How can a small helical protein grip a surface that mixes charged, polar and greasy side chains? That is the problem posed by this site on a transcription regulator from Thermococcaceae. Covering nonpolar atoms is generally favorable, but each polar group taken out of water needs a replacement partner.

The target sequence is: MKVRDVLDKLDEKQKRTVMQCSETCSMPDLDREVDIHIDDEMIRFLKAISNPLRFRILKLLRDNWMCVCLISKILEQDQTLISHHLRTLKTLNLIDERKEGKMHFYRINRDVLEEYLAKVREGLV

The starting design, a 71-residue minibinder with two helices facing the site, is: SREELIELYEEFEERMIRRERRKVAEVKREVRRQGGGAGAREREERLLDEAFEKDDEEAFAFFIFLLFFLA

Folding the sequences together gives this model.
């Protein structure tokens, strides 16, 4: 896909943004081949890991099953806040949930995380 | 420099967490004001989703900014 082809697909709001930038920057080579496709799932993944607290939660859950109470104590954050972030991560299947007794434990879903990272690597490298 | 980027990220992290704590406190107060009982947890979750939507966009934009400087 050439840069020219990408510019032709933009909606009016996007075109106005590009025109504003082009007045202050060099225009790219319009005949250059580029691949800028990013599917919605990859964007959701990048947004999910961009939150600093959510990233710290993922680091804690890398090797261990942990409950909300322990995560909250280690990170010194409100359990409601931690639960919200855990729900966001679970919605994307980035973490697994296991019930043992009355408690719910969480850990990174490595297969899903590696799948997302492979998609990011493939798109950039 | 790499050190300057680390400092920028740390400042961003501190600001974001402080804002998120404030939003949780506000949502909890709003849920209590509307009355507890059935549906309170669902209202809390919905209010949190709404409150954090812009924060996730800001975090994503900052993450993209960092990638640009590292490239």

All structures and binding effects here are computed, and would need confirming by experiment. Each candidate is made from the best design so far, called the parent, and compared with it.

## Candidate 1: Ala25→Gln

Binder Ala25, on the first helix, has no steady target contact. What does Ala25→Gln do to the strength of the complex?

Prediction: Nothing notable, so the parent stays. The longer glutamine only grazes target Asp78, probably too lightly to matter.

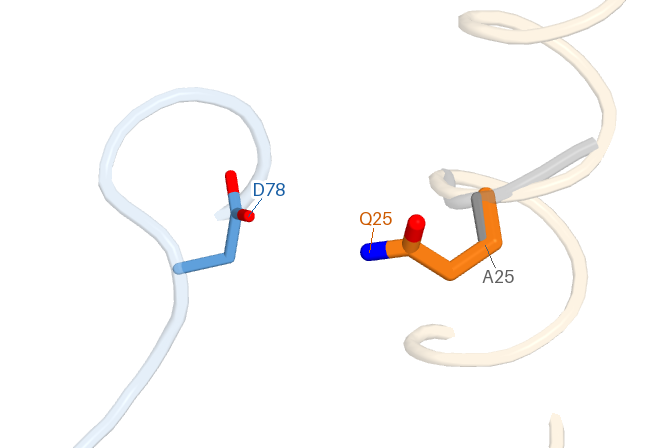
Ala25→Gln near target Asp78, with the old binder laid onto the new pose, the old side chain gray, the new one orange and the target residue blue. Throughout, dashed lines are the polar contacts of just the one model drawn; some don't hold up in repeat predictions, and the text doesn't count them.

## Candidate 2: Ile17→Glu and Glu57→Pro

Binder Ile17 brushes target Leu53 and Gln77, while Glu57, on the second helix, forms a salt bridge with target Lys47. Do Ile17→Glu and Glu57→Pro damage the interface?

Prediction: No, binding likely holds, though neither change is kept. Glu17 hydrogen-bonds to target Gln77 in place of binder Arg21. Pro57 makes no steady contact, and the binder also loses its bridge to target Arg54 and some packing on Ser50. The contacts do not explain why these losses cost so little.

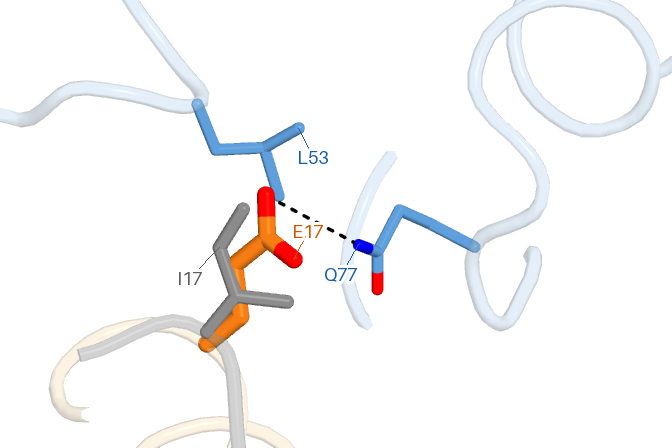
Ile17→Glu with target Leu53 and Gln77.

## Candidate 3: Phe60→Trp

Binder Phe60, on the second helix, rests against target Ile43, Leu46 and Lys47. Does the Phe60→Trp variant bind better or worse than the parent?

Prediction: Neither; it is about the same, and the parent stays. Tryptophan keeps target Leu46 and Lys47 but loses Ile43, suggesting that another large aromatic ring can serve here.

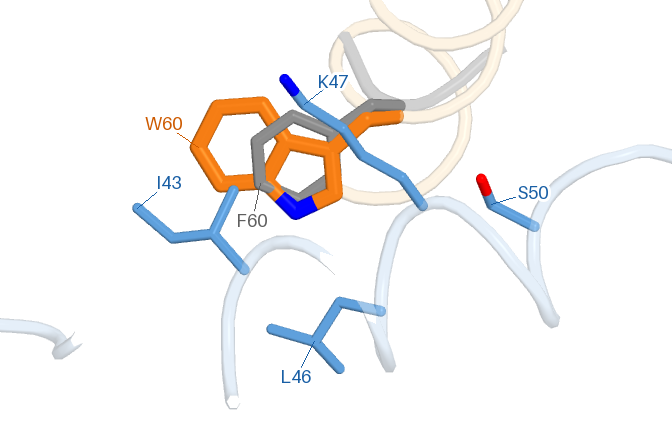
Phe60→Trp with target Ile43, Leu46, Lys47 and Ser50.

## Candidate 4: Glu20→Asn and Lys28→Arg

On the binder's first helix, Glu20 hydrogen-bonds to target Asn51 and His85 and lies against Leu81. Binder Lys28 pairs with target Asp78 and touches Thr80. Would a variant with Glu20→Asn and Lys28→Arg outcompete the parent?

Prediction: No, plausibly it would lose. Its placement on the target is too uncertain to read contacts from. Asparagine may be too short to reach glutamate's partners, but either change could be responsible.

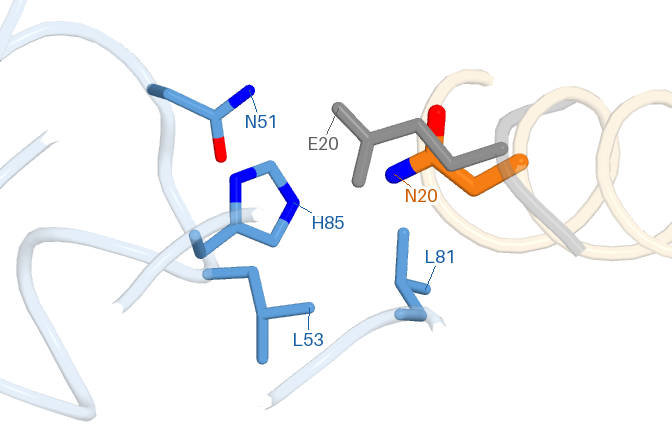
Glu20→Asn with target Asn51, Leu53, Leu81 and His85.

## Candidate 5: Arg21→Gln and Glu45→Asp

Binder Arg21, on the first helix, hydrogen-bonds to target Gln77. Binder Glu45, on the second, meets target Arg87 through packing and a backbone hydrogen bond. Where does a variant with Arg21→Gln and Glu45→Asp land relative to the parent?

Prediction: On par, so neither change is kept. Those contacts survive, and Asp45 adds a salt bridge to target Arg87. Competition from water may leave that ion pair worth little.

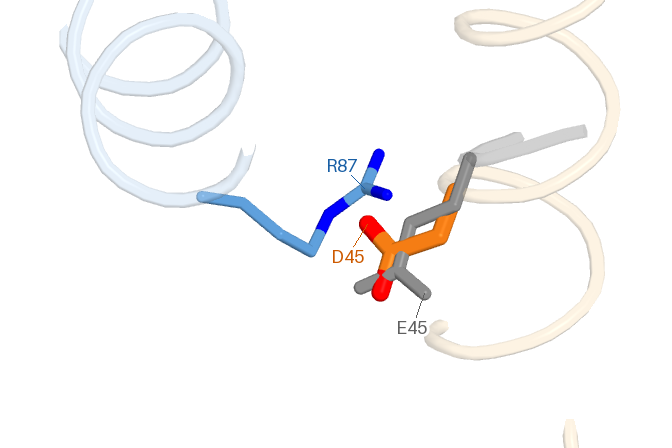
Glu45→Asp with target Arg87.

## Candidate 6: Glu13→Tyr and Lys28→Asn

Binder Glu13, on the first helix, lies against target Pro52 and pairs with Arg56. Binder Lys28 meets target Asp78 and Thr80. What do Glu13→Tyr and Lys28→Asn do to the strength of the complex?

Prediction: They weaken it, and no reliable binding arrangement emerges. Neither neutral replacement can form a salt bridge, a plausible cause, though their effects cannot be separated.

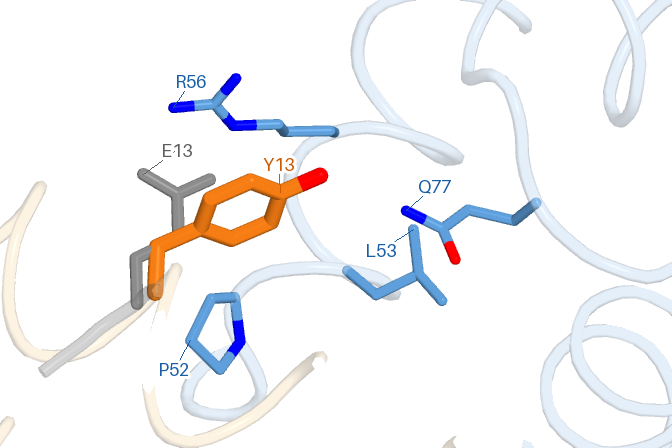
Glu13→Tyr with target Pro52, Leu53, Arg56 and Gln77.

## Candidate 7: Asp56→Glu

Binder Asp56, on the second helix, forms a salt bridge with target Arg54. Does Asp56→Glu damage the interface?

Prediction: No, it likely benefits binding greatly, and this candidate becomes the parent. Glu56 keeps the bridge, and the differences appear elsewhere. Binder Ile17 settles against target Leu53, and binder Glu44 against target Thr80. Binder Glu45 trades its backbone hydrogen bond with target Arg87 for a hydrogen bond to His84. The extra methylene probably lets the charges pair while both helices sit more comfortably.

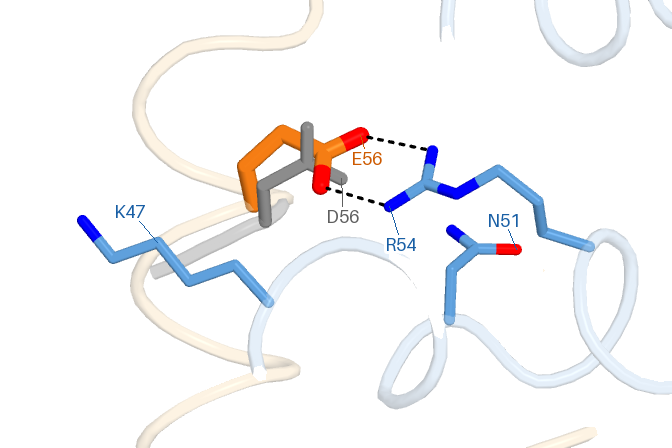
Asp56→Glu with target Lys47, Asn51 and Arg54.

## Candidate 8: Glu13→Gln and Met16→Phe

Binder Glu13 touches target Pro52 and pairs with Arg56. A helical turn along, binder Met16 only skims target Asn51 and Pro52. With Glu13→Gln and Met16→Phe, is binding better or worse?

Prediction: Better, and both changes enter the parent. Phe16 packs against target Asn51 and Pro52, while Gln13 keeps target Pro52 and hydrogen-bonds to Arg56. Binder Ile17 and Val24 gain contact with target Pro52 and Asp78 respectively, and binder Glu56 adds a hydrogen bond to target Asn51. Aromatic rings sit well against proline, which may explain the gain, but neither change is tested alone.

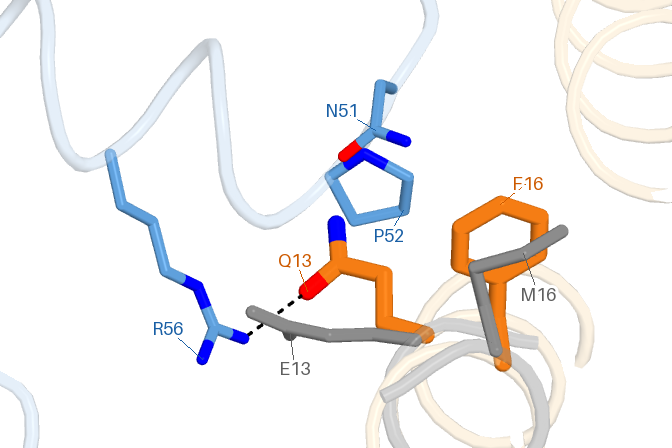
Glu13→Gln and Met16→Phe with target Asn51, Pro52 and Arg56.

## Candidate 9: Phe16→Leu and Glu20→Leu

Binder Phe16 covers target Asn51 and Pro52, and binder Glu20 hydrogen-bonds to target Asn51 and His85 while touching Leu81. Would a variant with Phe16→Leu and Glu20→Leu outcompete the parent?

Prediction: No, plausibly it would lose by a wide margin. The leucines retain target Pro52 and Leu81, but neither engages Asn51 or His85, and binder Ile17 slips off target Pro52. Lost ring coverage and unpartnered polar groups may both contribute.

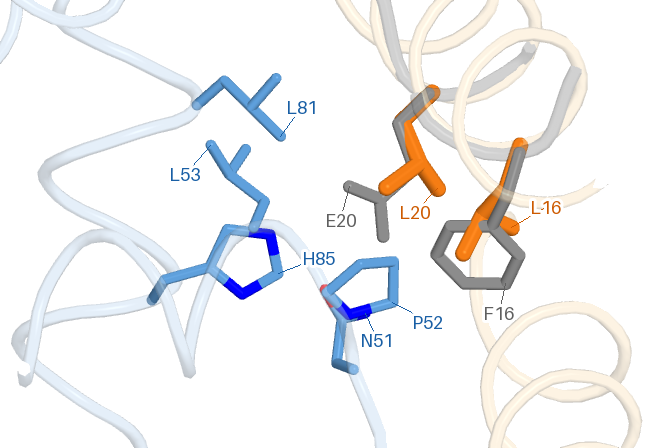
Phe16→Leu and Glu20→Leu with target Asn51, Pro52, Leu81 and His85.

## Candidate 10: Glu56→Asp

Binder Glu56 hydrogen-bonds to target Asn51 and pairs with Arg54. Where does the Glu56→Asp variant land relative to the parent?

Prediction: Far below it. Aspartate keeps the salt bridge but loses the hydrogen bond. Binder Phe16 also leaves target Asn51, and binder Glu45 loses its bond to target His84, despite some new packing elsewhere. Since the charge is unchanged, this reversal points to reach as the deciding property.

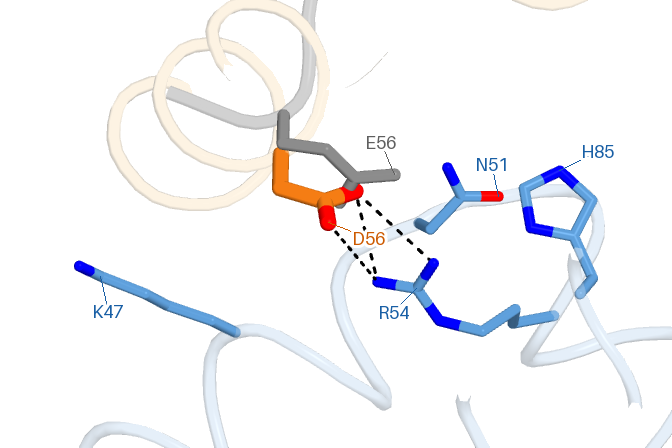
Glu56→Asp with target Lys47, Asn51, Arg54 and His85.

## Candidate 11: Arg21→Gln and Glu45→Thr

Binder Arg21 hydrogen-bonds to target Gln77. Binder Glu45 hydrogen-bonds to target His84, and both packs and pairs with Arg87. What do Arg21→Gln and Glu45→Thr do to the strength of the complex?

Prediction: Nothing notable, and the parent stays. Gln21 bonds to and lies against target Gln77, while Thr45 keeps only the packing on target Arg87. The polar contacts of binder position 45 seem dispensable, unless Gln21 compensates.

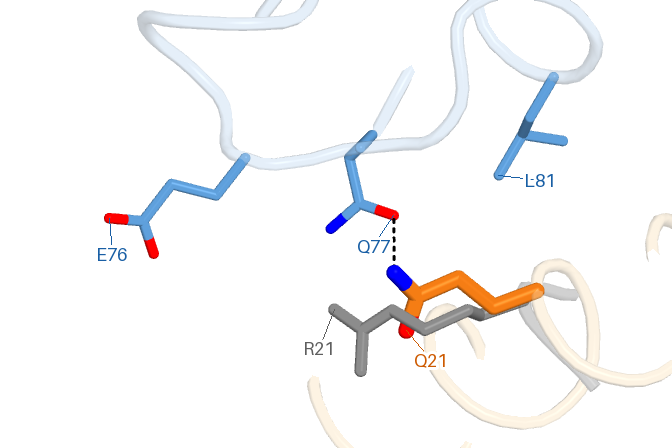
Arg21→Gln with target Glu76, Gln77 and Leu81.

## Candidate 12: Val24→Arg and Phe60→Gln

Binder Val24, on the first helix, nestles against target Asp78, Thr80 and Leu81. Binder Phe60 covers target Ile43, Leu46 and Lys47. Do Val24→Arg and Phe60→Gln damage the interface?

Prediction: Yes, binding likely suffers badly. Arg24 keeps valine's contacts, bonds to target Thr80 and pairs with Asp78, but binder Lys28 loses its own bridge there. Gln60 touches target Lys47 and bonds to the Ile43 backbone, abandoning Leu46. The new polar contacts probably cannot repay the lost aromatic packing, though arginine's bulk may also hurt.

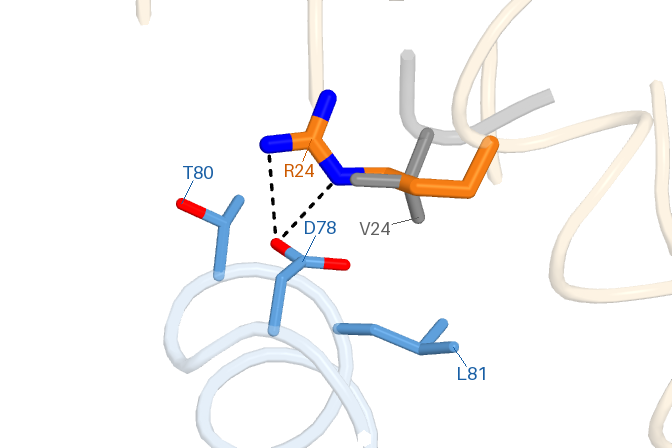
Val24→Arg with target Asp78, Thr80 and Leu81.

## Candidate 13: Arg21→Met

Binder Arg21 offers a hydrogen bond to target Gln77. Does the Arg21→Met variant bind better or worse than the parent?

Prediction: About the same, so the change is not kept. Methionine lies across target Gln77, Asp78 and Leu81, while binder Val24 loses touch with target Asp78. Packing appears to be a fair exchange for this hydrogen bond.

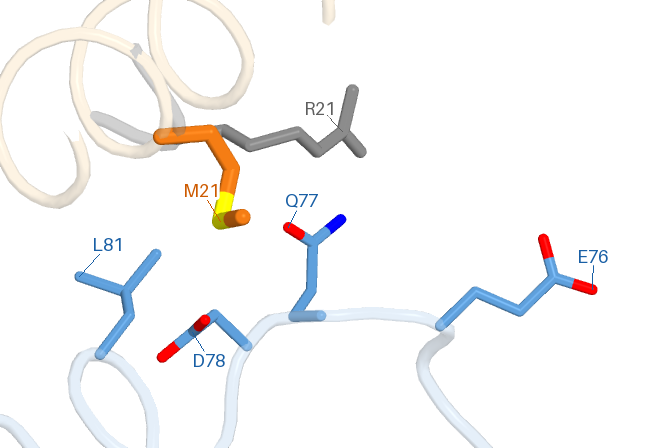
Arg21→Met with target Glu76, Gln77, Asp78 and Leu81.

## Candidate 14: Phe16→Val and Phe60→Leu

Binder Phe16 sits on target Asn51 and Pro52, and binder Phe60 on target Ile43, Leu46 and Lys47. Would a variant with Phe16→Val and Phe60→Leu outcompete the parent?

Prediction: No, plausibly it would lose heavily. Val16 reaches only target Pro52, and Leu60 misses target Ile43. Binder Glu45 and Glu56 lose their hydrogen bonds to target His84 and Asn51 respectively. Tryptophan also misses Ile43 without penalty in candidate 3, so smaller side chains and their wider effects are a likelier cause than that one contact.

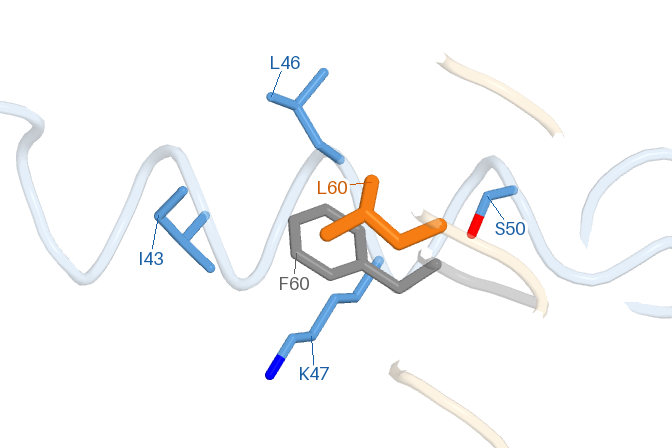
Phe60→Leu with target Ile43, Leu46, Lys47 and Ser50.

## Candidate 15: Ile17→Val and Glu45→Leu

Binder Ile17 presses against target Pro52 and Leu53, while binder Glu45 engages target His84 and Arg87. Where does a variant with Ile17→Val and Glu45→Leu land relative to the parent?

Prediction: Far below it. Val17 scarcely reaches the target, Leu45 retains only packing on target Arg87, and binder Gln13 loses its bond to target Arg56. Threonine at binder position 45 gives up the same polar contacts harmlessly in candidate 11, so suspicion falls on valine, although leucine may add its own cost.

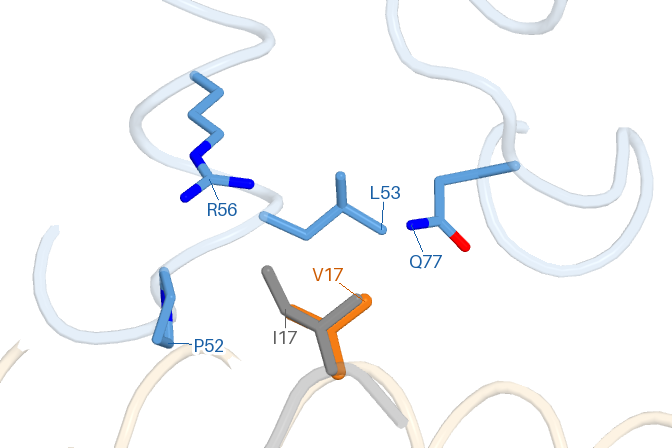
Ile17→Val with target Pro52, Leu53, Arg56 and Gln77.

## Candidate 16: Glu20→Gln and Arg21→Gln

Binder Glu20 hydrogen-bonds to target Asn51 and His85 and touches Leu81, while binder Arg21 bonds to target Gln77. What do Glu20→Gln and Arg21→Gln do to the strength of the complex?

Prediction: Nothing notable, and the parent stays. Gln20 keeps target His85 and Leu81 but not Asn51, and Gln21 bonds to target Gln77 and the Glu76 backbone. Set beside the asparagine and leucine candidates, this suggests that binder position 20 needs length and hydrogen bonding more than charge.

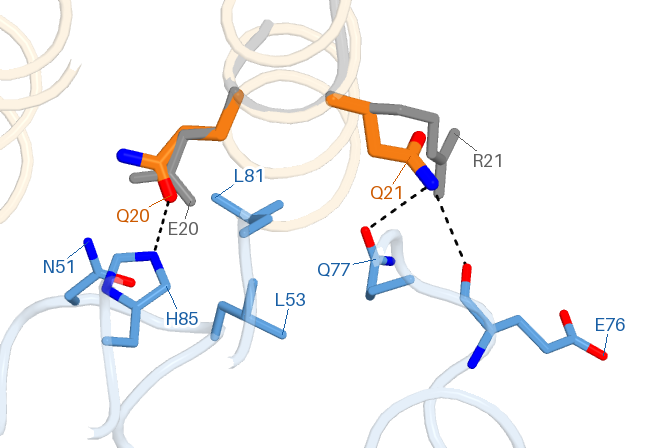
Glu20→Gln and Arg21→Gln with target Asn51, Glu76, Gln77, Leu81 and His85.

## Candidate 17: Ile17→Val and Lys28→Arg

Binder Ile17 contacts target Pro52 and Leu53, and binder Lys28 pairs with target Asp78. Do Ile17→Val and Lys28→Arg damage the interface?

Prediction: Yes, binding likely suffers. Arg28 keeps the bridge and adds a hydrogen bond to target Thr80. Val17 again makes only glancing contact, and binder Gln13 again loses target Arg56. The repetition implicates the shortened side chain, though Arg28 also appears in candidate 4 and cannot be cleared.

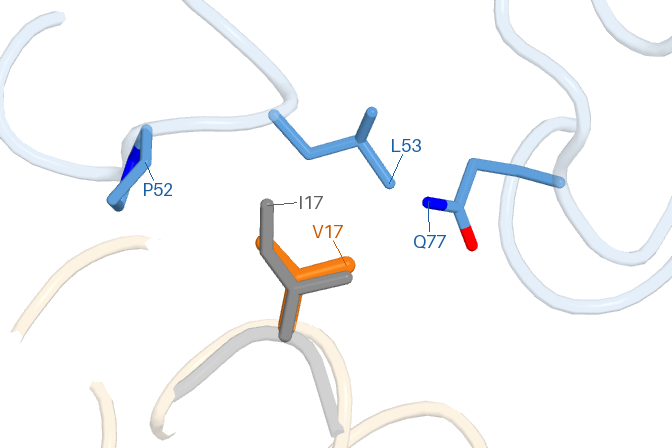
Ile17→Val with target Pro52, Leu53 and Gln77, the old binder laid onto the new pose.

## Candidate 18: Arg21→Ala and Ala25→Gln

Binder Arg21 hydrogen-bonds to target Gln77, while binder Ala25, a turn away, has no steady contact. With Arg21→Ala and Ala25→Gln, is binding better or worse?

Prediction: Better, and both changes enter the parent. Ala21 only brushes target Gln77 and Leu81, while Gln25 hydrogen-bonds to target Asp78. Ala25→Gln alone makes no difference in candidate 1, so context may matter: removing arginine could make room, or the intervening changes could position glutamine better. Alanine might also help by itself.

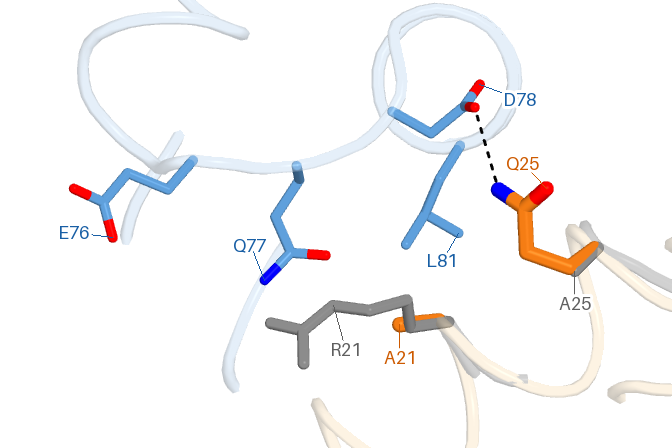
Arg21→Ala and Ala25→Gln with target Glu76, Gln77, Asp78 and Leu81.

## Candidate 19: Ala38→Glu

Binder Ala38 lies in the loop between the helices, without steady target contact. Would the Ala38→Glu variant outcompete the parent?

Prediction: Plausibly not; they look evenly matched, and the parent stays. Glutamate finds no target partner either, and probably just faces water.

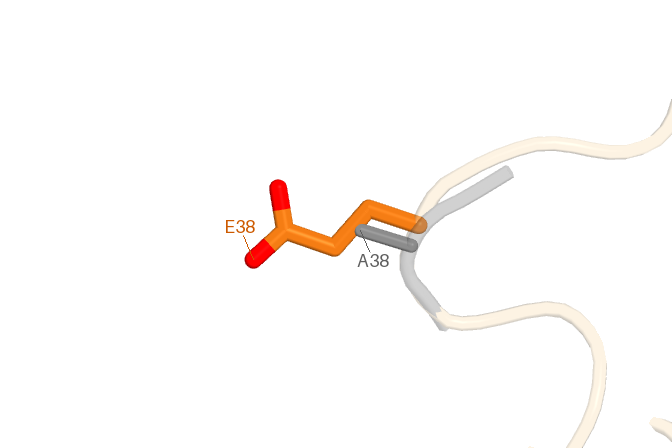
Ala38→Glu, with no target residue close enough to draw.

## What the predictions favor

The best design overall is candidate 18, predicted to bind far better than the start, with a confidently modelled interface. It carries Glu13→Gln, Met16→Phe, Arg21→Ala, Ala25→Gln and Asp56→Glu.

Its sequence is: SREELIELYEEFQERFIRREARKVQEVKREVRRQGGGAGAREREERLLDEAFEKDEEEAFAFFIFLLFFLA

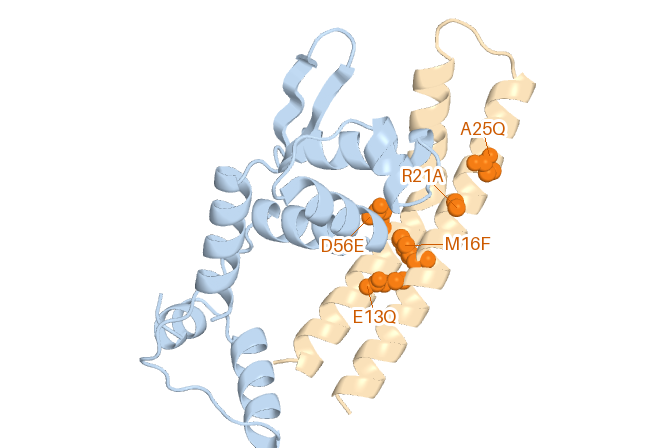
The whole final complex, with the target pale blue, the binder pale orange and side chains that differ from the start as orange spheres.

The clearest predicted preference is for glutamate at binder position 56, long enough to engage both target Arg54 and Asn51. Single changes in both directions support it, whereas most other preferences are inferred from paired changes.

Around target Pro52 and Leu53, the predictions favor an aromatic ring at binder position 16 and isoleucine at 17, with binder Gln13 bonding to target Arg56. Binder position 20 suits glutamate or glutamine reaching target His85. Near target Asp78, the favored binder combination is a small Ala21, a compact Val24, a hydrogen-bonding Gln25 and a positive Lys28. Binder position 60 suits a large aromatic ring over target Leu46 and Lys47. Binder Phe12, Leu48, Phe52 and Phe63 supply further modelled packing, but are never varied.

Binder position 21 and loop position 38 look tolerant, and position 45 accepts aspartate or threonine in the designs tried. The predictions argue against aspartate at binder position 56 and, less certainly, against valine at 17, a short or nonpolar residue at 20, arginine at 24, and replacing the rings at 16 and 60 with smaller side chains.